User: The target is a eukaryotic cytochrome c oxidase subunit: CIFFIQLETAPADFRFPTTNQTRHCFTRYIEYHRCVAAKGEGAPECDKFARYYRALCPGEWIDRWNEQRENGTFPGPL

The starting antibody Fv is: VH: EVQLVQSGRGLVRPGGSLRLSCAASGFTFSDYWMSWVRQGPGMGLEWVSTINDLGDRTYYVDSVKGRFTISRDNSKDTLFLHMTSLRAEDTAVYYCAKSRLKSYEAGAFDSWGQGTLVTVSS VL: DIVMTQSPSTLSASVGDRVTITCRASQSIRIRLAWYQQKPGKAPKLLMYKASNLATGVPSRFSGSGSGTEFTLTISSLQTDDFATYYCQKVSYRSHTFGPGTKVEIK

This is the structural model for those sequences.
């Protein structure tokens, strides 16, 4: 019972819960940008995080998220 | 030292085709996004196209979409611009440029080629 | 799309003068702005990135400031080597836009 209530309060398209790959992709994208915020642009220790999200995320999602970050409308904790 | 060495000048009739090349050295080419920027006679700079480090994402200014194709060969450290259906307004010096940031699309251009003059005239 | 403008279009100054060039964006671009110097017949050279960061090898007489929609490039004491055209650029992941340029002429 509680699980159905939780699903109904999910964001935008709660009828189709996101897959683990979608959440995994988004998490890796955020990890990269948090690394850059902490270590600076071009820091070599952030390169592996870039490879992770690029292996998981479709290019169209990355393009959208990059545009949202540039415009200040990114929906994640960045 | 970073170097970007471009192909020589091109003269082509309207409707024609031309392929520009830009040979890179002095940095790990496959780590960086690359761009083409052009400048018409007596005009300012205009961004033309960008390609990501793997070559799987490409971006174009609207005026060249469907006519120009940016590509790269990371095994030969070379950037290309294939231009088709050329028009008089495409006459410009074309520069290749390297992004300042590794694996970023949003970096400023910290290294530039010497430029290639492309003339489109009857 | 974001329109970039520069003022003045042409500026005449003497060696030793303080020179200020303005760049405006039609919408906020935060600090995603770069400055370039270009001499006739040469490729552009990066001067500033992220509005206020001096590029490697650029003399300290160059400085940049601003955020949002208004940005300035300042040359604190103009030298003969600084005679050139200066371009600002909105930096973006898939769509870069240059300003129209400011030509600095030595009197």
């Amino acid at each position: 019972c509680i699980f159905f209530i939780q699903l109904e309060t999910a964001p935008a398209d709660f009828r189709f819960p996101t897959t683990n790959q979608t959440r995994h992709c988004f998490t890796r994208y955020i990890e990269y940008h948090r690394c850059v915020a902490a270590k600076g642009e071009g820091a070599p220790e952030c390169d592996k995080f870039a490879r992770y999200y690029r292996a998981l995320c479709p290019g169209e999602w990355i393009d959208r998220w990059n545009e949202q970050r540039e415009n200040g409308t990114f929906p994640g904790p960045l | 030292e970073v170097q970007l060495v471009q192909s020589g000048r091109g003269l082509v009739r309207p409707g024609g085709s031309l392929r520009l090349s830009c040979a890179a050295s002095g940095f790990t080419f496959s780590d960086y996004w690359m761009s083409w920027v052009r400048q018409g006679p007596g005009m300012g700079l205009e961004w033309v196209s960008t390609i990501n480090d793997l070559g799987d994402r490409t971006y174009y200014v609207d005026s060249v979409k469907g006519r120009f194709t940016i590509s790269r060969d990371n095994s030969k450290d070379t950037l290309f611009l294939h231009m088709t259906s050329l028009r008089a307004e495409d006459t410009a010096v074309y520069y290749c440029a390297k992004s300042r940031l590794k694996s970023y699309e949003a970096g400023a251009f910290d290294s530039w080629g010497q430029g290639t003059l492309v003339t489109v005239s009857s | 799309d974001i329109v970039m403008t520069q003022s003045p279009s042409t500026l005449s100054a003497s060696v030793g003068d303080r020179v200020t060039i303005t760049c405006r964006a039609s919408q906020s671009i935060r600090i995603r702005l770069a400055w370039y110097q270009q001499k006739p017949g040469k490729a552009p050279k990066l001067l500033m990135y992220k509005a206020s960061n001096l590029a490697t090898g650029v003399p300290s007489r160059f400085s940049g400031s601003g955020s949002g929609t208004e940005f300035t490039l300042t040359i604190s004491s103009l030298q003969t080597d600084d005679f050139a055209t200066y371009y600002c650029q909105k930096v973006s992941y898939r769509s870069h836009t240059f300003g129209p340029g400011t030509k600095v002429e030595i009197k």

Where do they meet?

Model: On a mostly helical, largely acidic surface. The heavy chain (HC) reaches target Y32, E41, D47, R54, G59, E60 and D63, and the light chain (LC) reaches target E41, N66, E67 and E70. Numbering is sequential along each chain. All structures and mutation effects here come from a prediction model, with nothing measured. Each round is compared with the reference, the best design so far.

User: What do HC E105L, LC S92R and LC Y93D do?

Model: Predicted binding is much weaker. In CDR-L3, S92 originally hydrogen-bonds to target E70 and Y93 lies against target N66 and E70, while HC E105 has no stable partner. The model cannot place the variant reliably, so the cause is unclear.

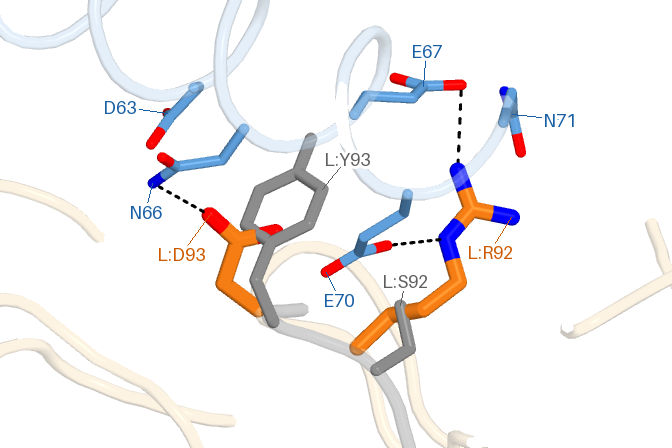
LC Y93D and S92R near target D63, N66 and E70, with old side chains gray, new ones orange and target residues blue. Dashes in these pictures mark polar contacts in a single prediction; the text follows the consensus of the predictions, so the two can differ.

User: And HC T58I and Y104A with LC S92R?

Model: They underperform in silico. LC R92 forms salt bridges with target E67 and E70, but LC R32 loses its hydrogen bond to the E70 backbone. In CDR-H3, alanine only grazes target Y32, where the tyrosine ring rested, and that lost packing may outweigh the new charge pairs. HC 58 stays off the target.

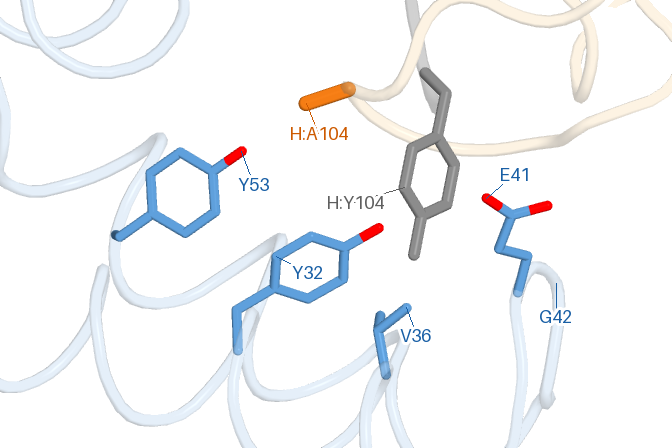
HC Y104A near target Y32 and Y53.

User: What about HC D53T, HC L54V and LC R32W?

Model: Predicted binding is weaker. LC W32 preserves the contacts with target E70, but the CDR-H2 mutations give up a salt bridge and packing against target R54, a plausible cause. HC Y104 also slips off target Y32.

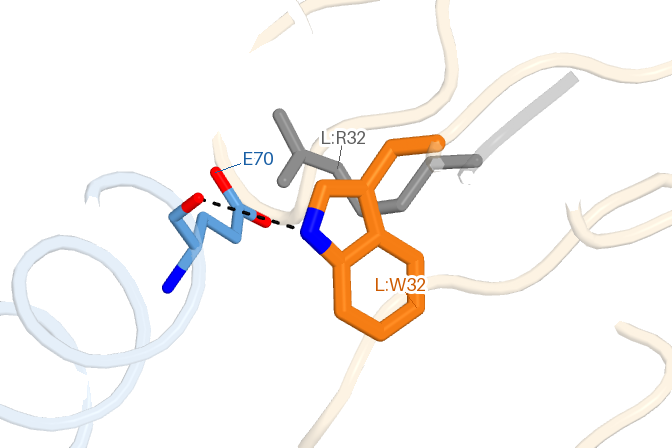
LC R32W beside target E70.

User: How do HC D53N, R57Y and S103T fare?

Model: They underperform badly in silico, with no dependable pose. HC S103 only brushed the target, but HC D53 paired with target R54, and HC R57 with target E60 and D63. Neutral replacements cannot form those salt bridges, which may explain the drop.

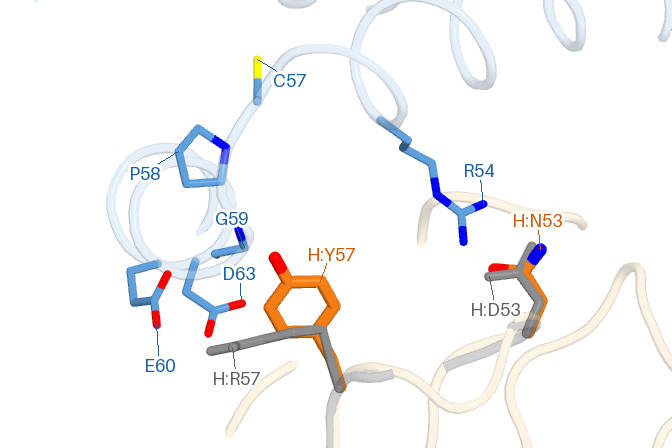
HC R57Y and D53N, laid onto the reference pose, near target R54, E60 and D63.

User: What if only LC S92R and Y93D are made?

Model: Predicted binding is again much weaker, and the pose is uncertain. This pair is therefore enough to upset the starting design without HC E105L. Replacing a packed ring with a negative charge among target acids may be costly in this background.

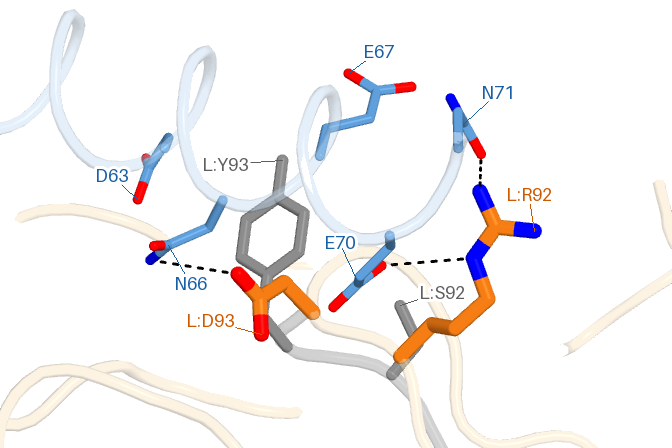
LC Y93D and S92R near target D63, N66, E67 and E70.

User: And HC R57H, HC E105T and LC Y93R?

Model: The variant falls far below the reference in silico, and the model finds no convincing placement. Histidine is shorter than arginine and mostly neutral, so it probably cannot sustain HC 57's bridges to target E60 and D63. The ring at LC 93 goes too, so the blame cannot be assigned.

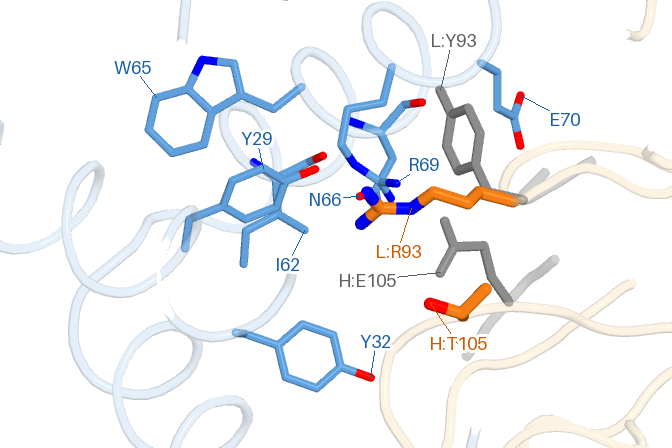
LC Y93R and HC E105T, laid onto the reference pose, near target Y32, N66 and E70.

User: What happens with HC Y59R and LC S92R?

Model: Predicted binding is essentially unchanged. HC 59 trades a hydrogen bond and packing on target D63 for a salt bridge. LC R92 pairs with target E70 and hydrogen-bonds to target N71, while LC Y93 stops packing on E70. Gains and losses seem to cancel, and the starting design remains the reference.

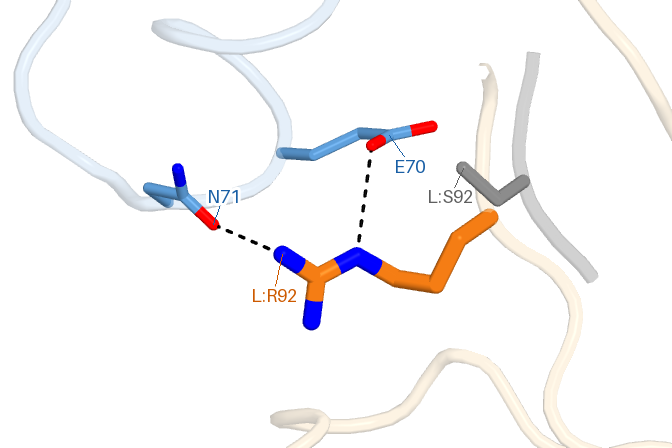
LC S92R beside target E70 and N71.

User: And HC Y59R with HC T58I?

Model: This pair outperforms in silico and becomes the reference. HC R59 again bridges to target D63, while HC I58 has no lasting contact. Elsewhere, HC Y104 gains packing on target R54 and HC E105 engages target H33, although the LC loses some contact with target E70. The benefit may be partly indirect, and neither mutation is tested alone.

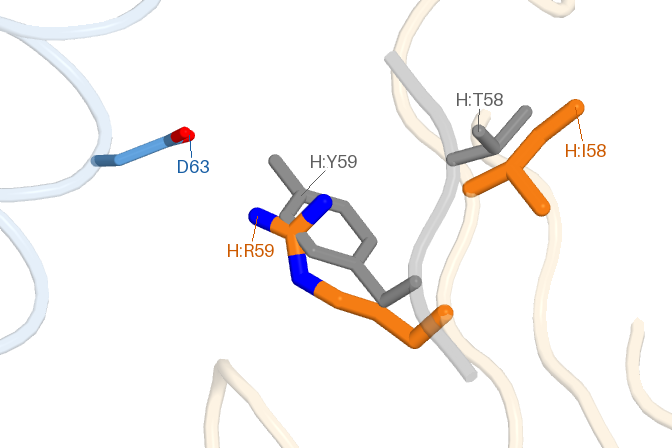
HC Y59R and T58I with target D63.

User: What do HC Y104A, LC S92R and LC H96Y do from there?

Model: Predicted binding is far weaker, with no reliable pose. LC H96 had no regular contact and LC S92 bonded to target E70, but HC Y104 lay against target Y32, A50 and R54. Alanine cannot fill that space, making it the likeliest culprit.

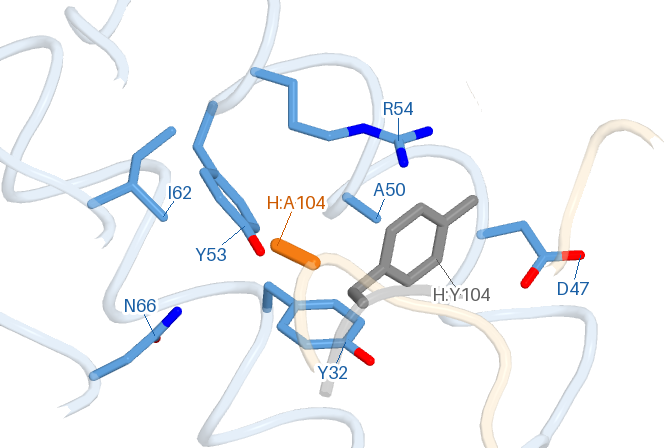
HC Y104A among target Y32, A50 and R54.

User: How about HC Y104A, HC E105L and LC Y93D?

Model: They underperform by a wide margin in silico. HC A104 retains only target Y32. HC L105 rests on target Y32 and E41, giving up glutamate's bonds to target H33 and R69. LC D93 loses tyrosine's hold on target D63 and N66 and puts its negative charge near D63. Removing both rings plausibly costs too much packing.

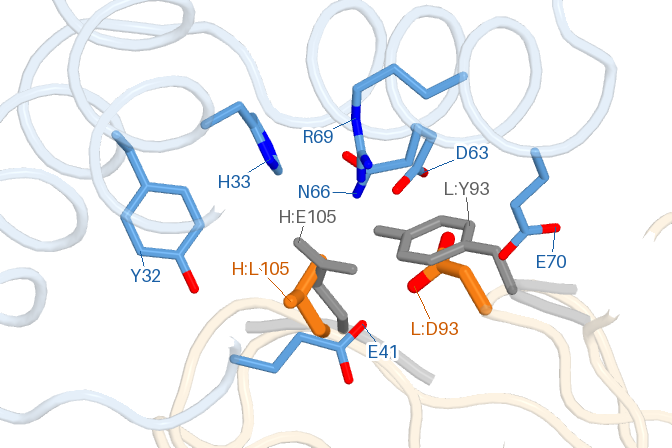
LC Y93D and HC E105L near target Y32, E41, D63 and N66.

User: And HC N52P, R57N and Y104F?

Model: Predicted binding is weaker. HC P52 loses a marginal contact with target R54, and HC N57 cannot keep the salt bridge to target D63. HC F104 still covers target A50 and R54 but leaves Y32. Either of the latter two losses could matter.

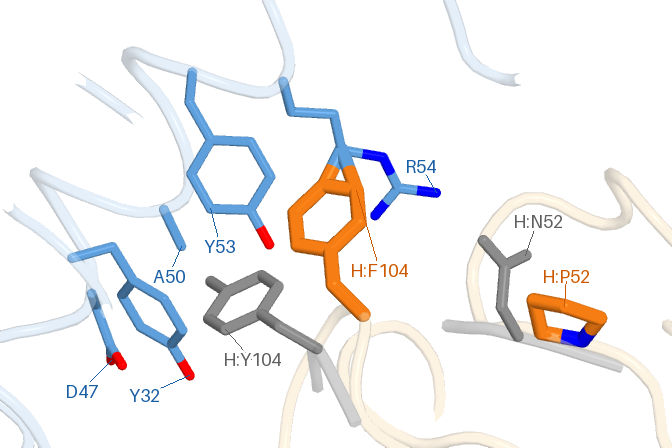
HC Y104F and N52P near target Y32, A50 and R54.

User: What about HC W33R, G107S and A108P?

Model: Predicted binding is stronger, and all three join the reference. None of these positions holds the target before or after, so they may act by reshaping the loops. HC R59 gains a bridge to target E67, HC Y104 reaches target D47, and HC E105 moves from target H33 to Y32, while HC L54 loosens from target R54.

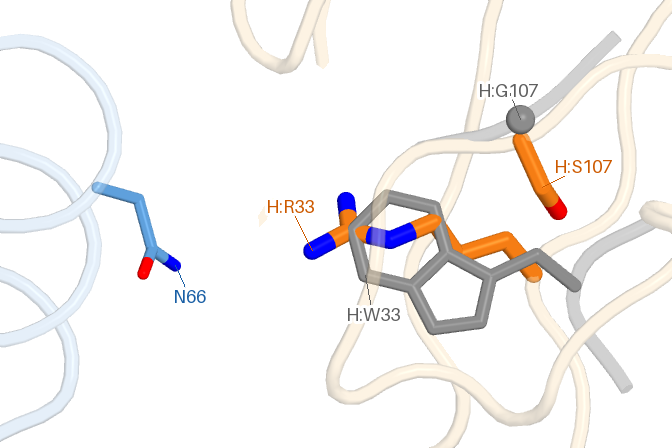
HC W33R and G107S with target N66.

User: How do HC E105W and LC Y93Q compare?

Model: They underperform heavily in silico. HC W105 spreads over target Y32, H33, V36 and E41, but HC Y104 loses target D47. LC Q93 hydrogen-bonds to target D63 instead of R69 and no longer packs on E70. The bulky tryptophan may displace its neighbor, though the contacts do not clearly explain so large a drop.

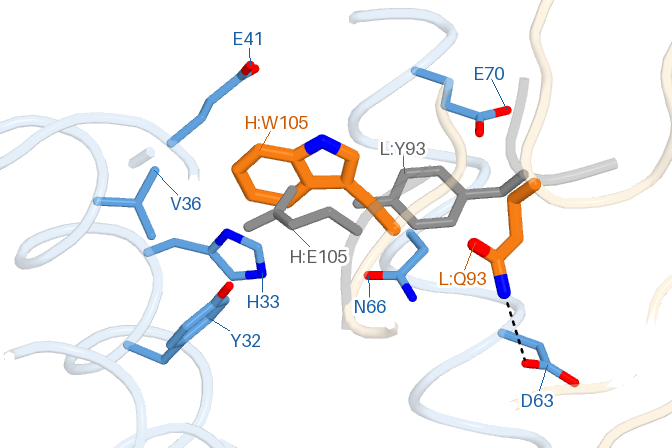
HC E105W and LC Y93Q near target Y32, H33, V36 and D63.

User: And HC L54R, HC E105L and LC Y93D?

Model: This combination outperforms in silico and becomes the reference. HC L105 packs on target Y32 and E41, removing a glutamate that sat close to E41's like charge. HC R54 packs on target R54, which leucine only grazed, despite their shared charge. LC D93 hydrogen-bonds to target N66 and keeps the backbone bond to E70, though it lies near target D63.

HC E105L and LC Y93D both appeared in earlier setbacks. Here HC Y104 and LC S92 are intact, HC R54 is new and the background has changed, so their effect seems to depend on context.

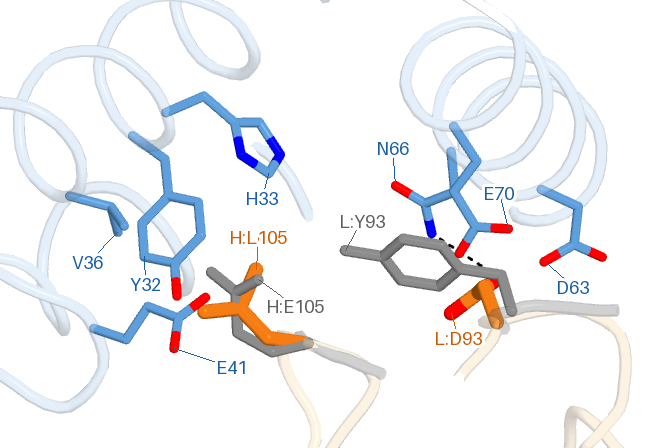
LC Y93D and HC E105L near target Y32, E41, D63 and N66.

User: What do HC R54W, R57Y and L105R do?

Model: Predicted binding is much weaker, and no trustworthy pose emerges. The mutations remove HC R57's bridge to target D63 and replace the side chains packed on target R54, Y32 and E41. Their separate effects are unknown.

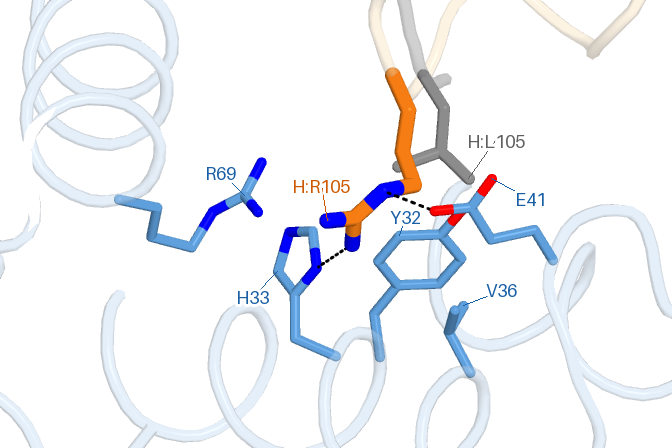
HC L105R near target Y32 and E41.

User: Which design comes out best?

Model: The one carrying HC W33R, L54R, T58I, Y59R, E105L, G107S and A108P with LC Y93D. Its predicted binding is much stronger than the start's, and its interface is confidently modelled: VH: EVQLVQSGRGLVRPGGSLRLSCAASGFTFSDYRMSWVRQGPGMGLEWVSTINDRGDRIRYVDSVKGRFTISRDNSKDTLFLHMTSLRAEDTAVYYCAKSRLKSYLASPFDSWGQGTLVTVSS VL: DIVMTQSPSTLSASVGDRVTITCRASQSIRIRLAWYQQKPGKAPKLLMYKASNLATGVPSRFSGSGSGTEFTLTISSLQTDDFATYYCQKVSDRSHTFGPGTKVEIK

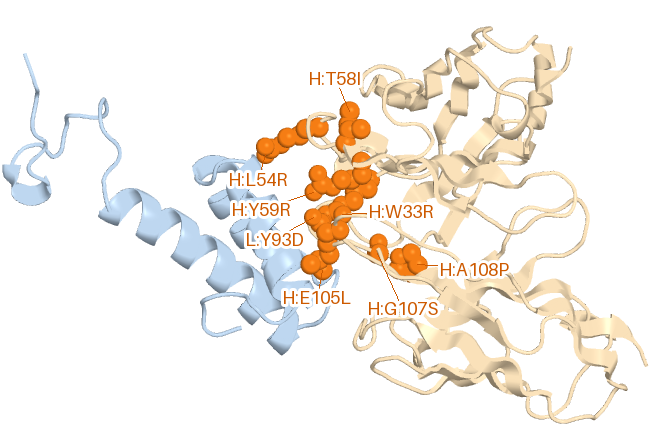
The final complex, with the target pale blue, the binder pale orange and mutated side chains as orange spheres.

User: So what does this target want?

Model: The predictions favor positive side chains facing its acids: HC R57 and R59 at target D63, HC R100 and LC K50 at target E41, HC K102 at target D47, LC R94 at target E67, and LC R32 at target E70. Target R54 suits an acid at HC 53.

They also favor tyrosine at HC 104 across target Y32, D47, A50 and R54, with leucines at HC 101 and 105 against target E41. Small polar residues at LC 92 and 93 hydrogen-bond to target N66 and E70, although aspartate at 93 fares well in only one combination.

They argue against replacing HC D53, R57 or Y104, since every such variant underperforms in silico, though always alongside other mutations. Extra charge pairs or bulk are no guarantee either: no variant with LC S92R or HC E105W improves predicted binding.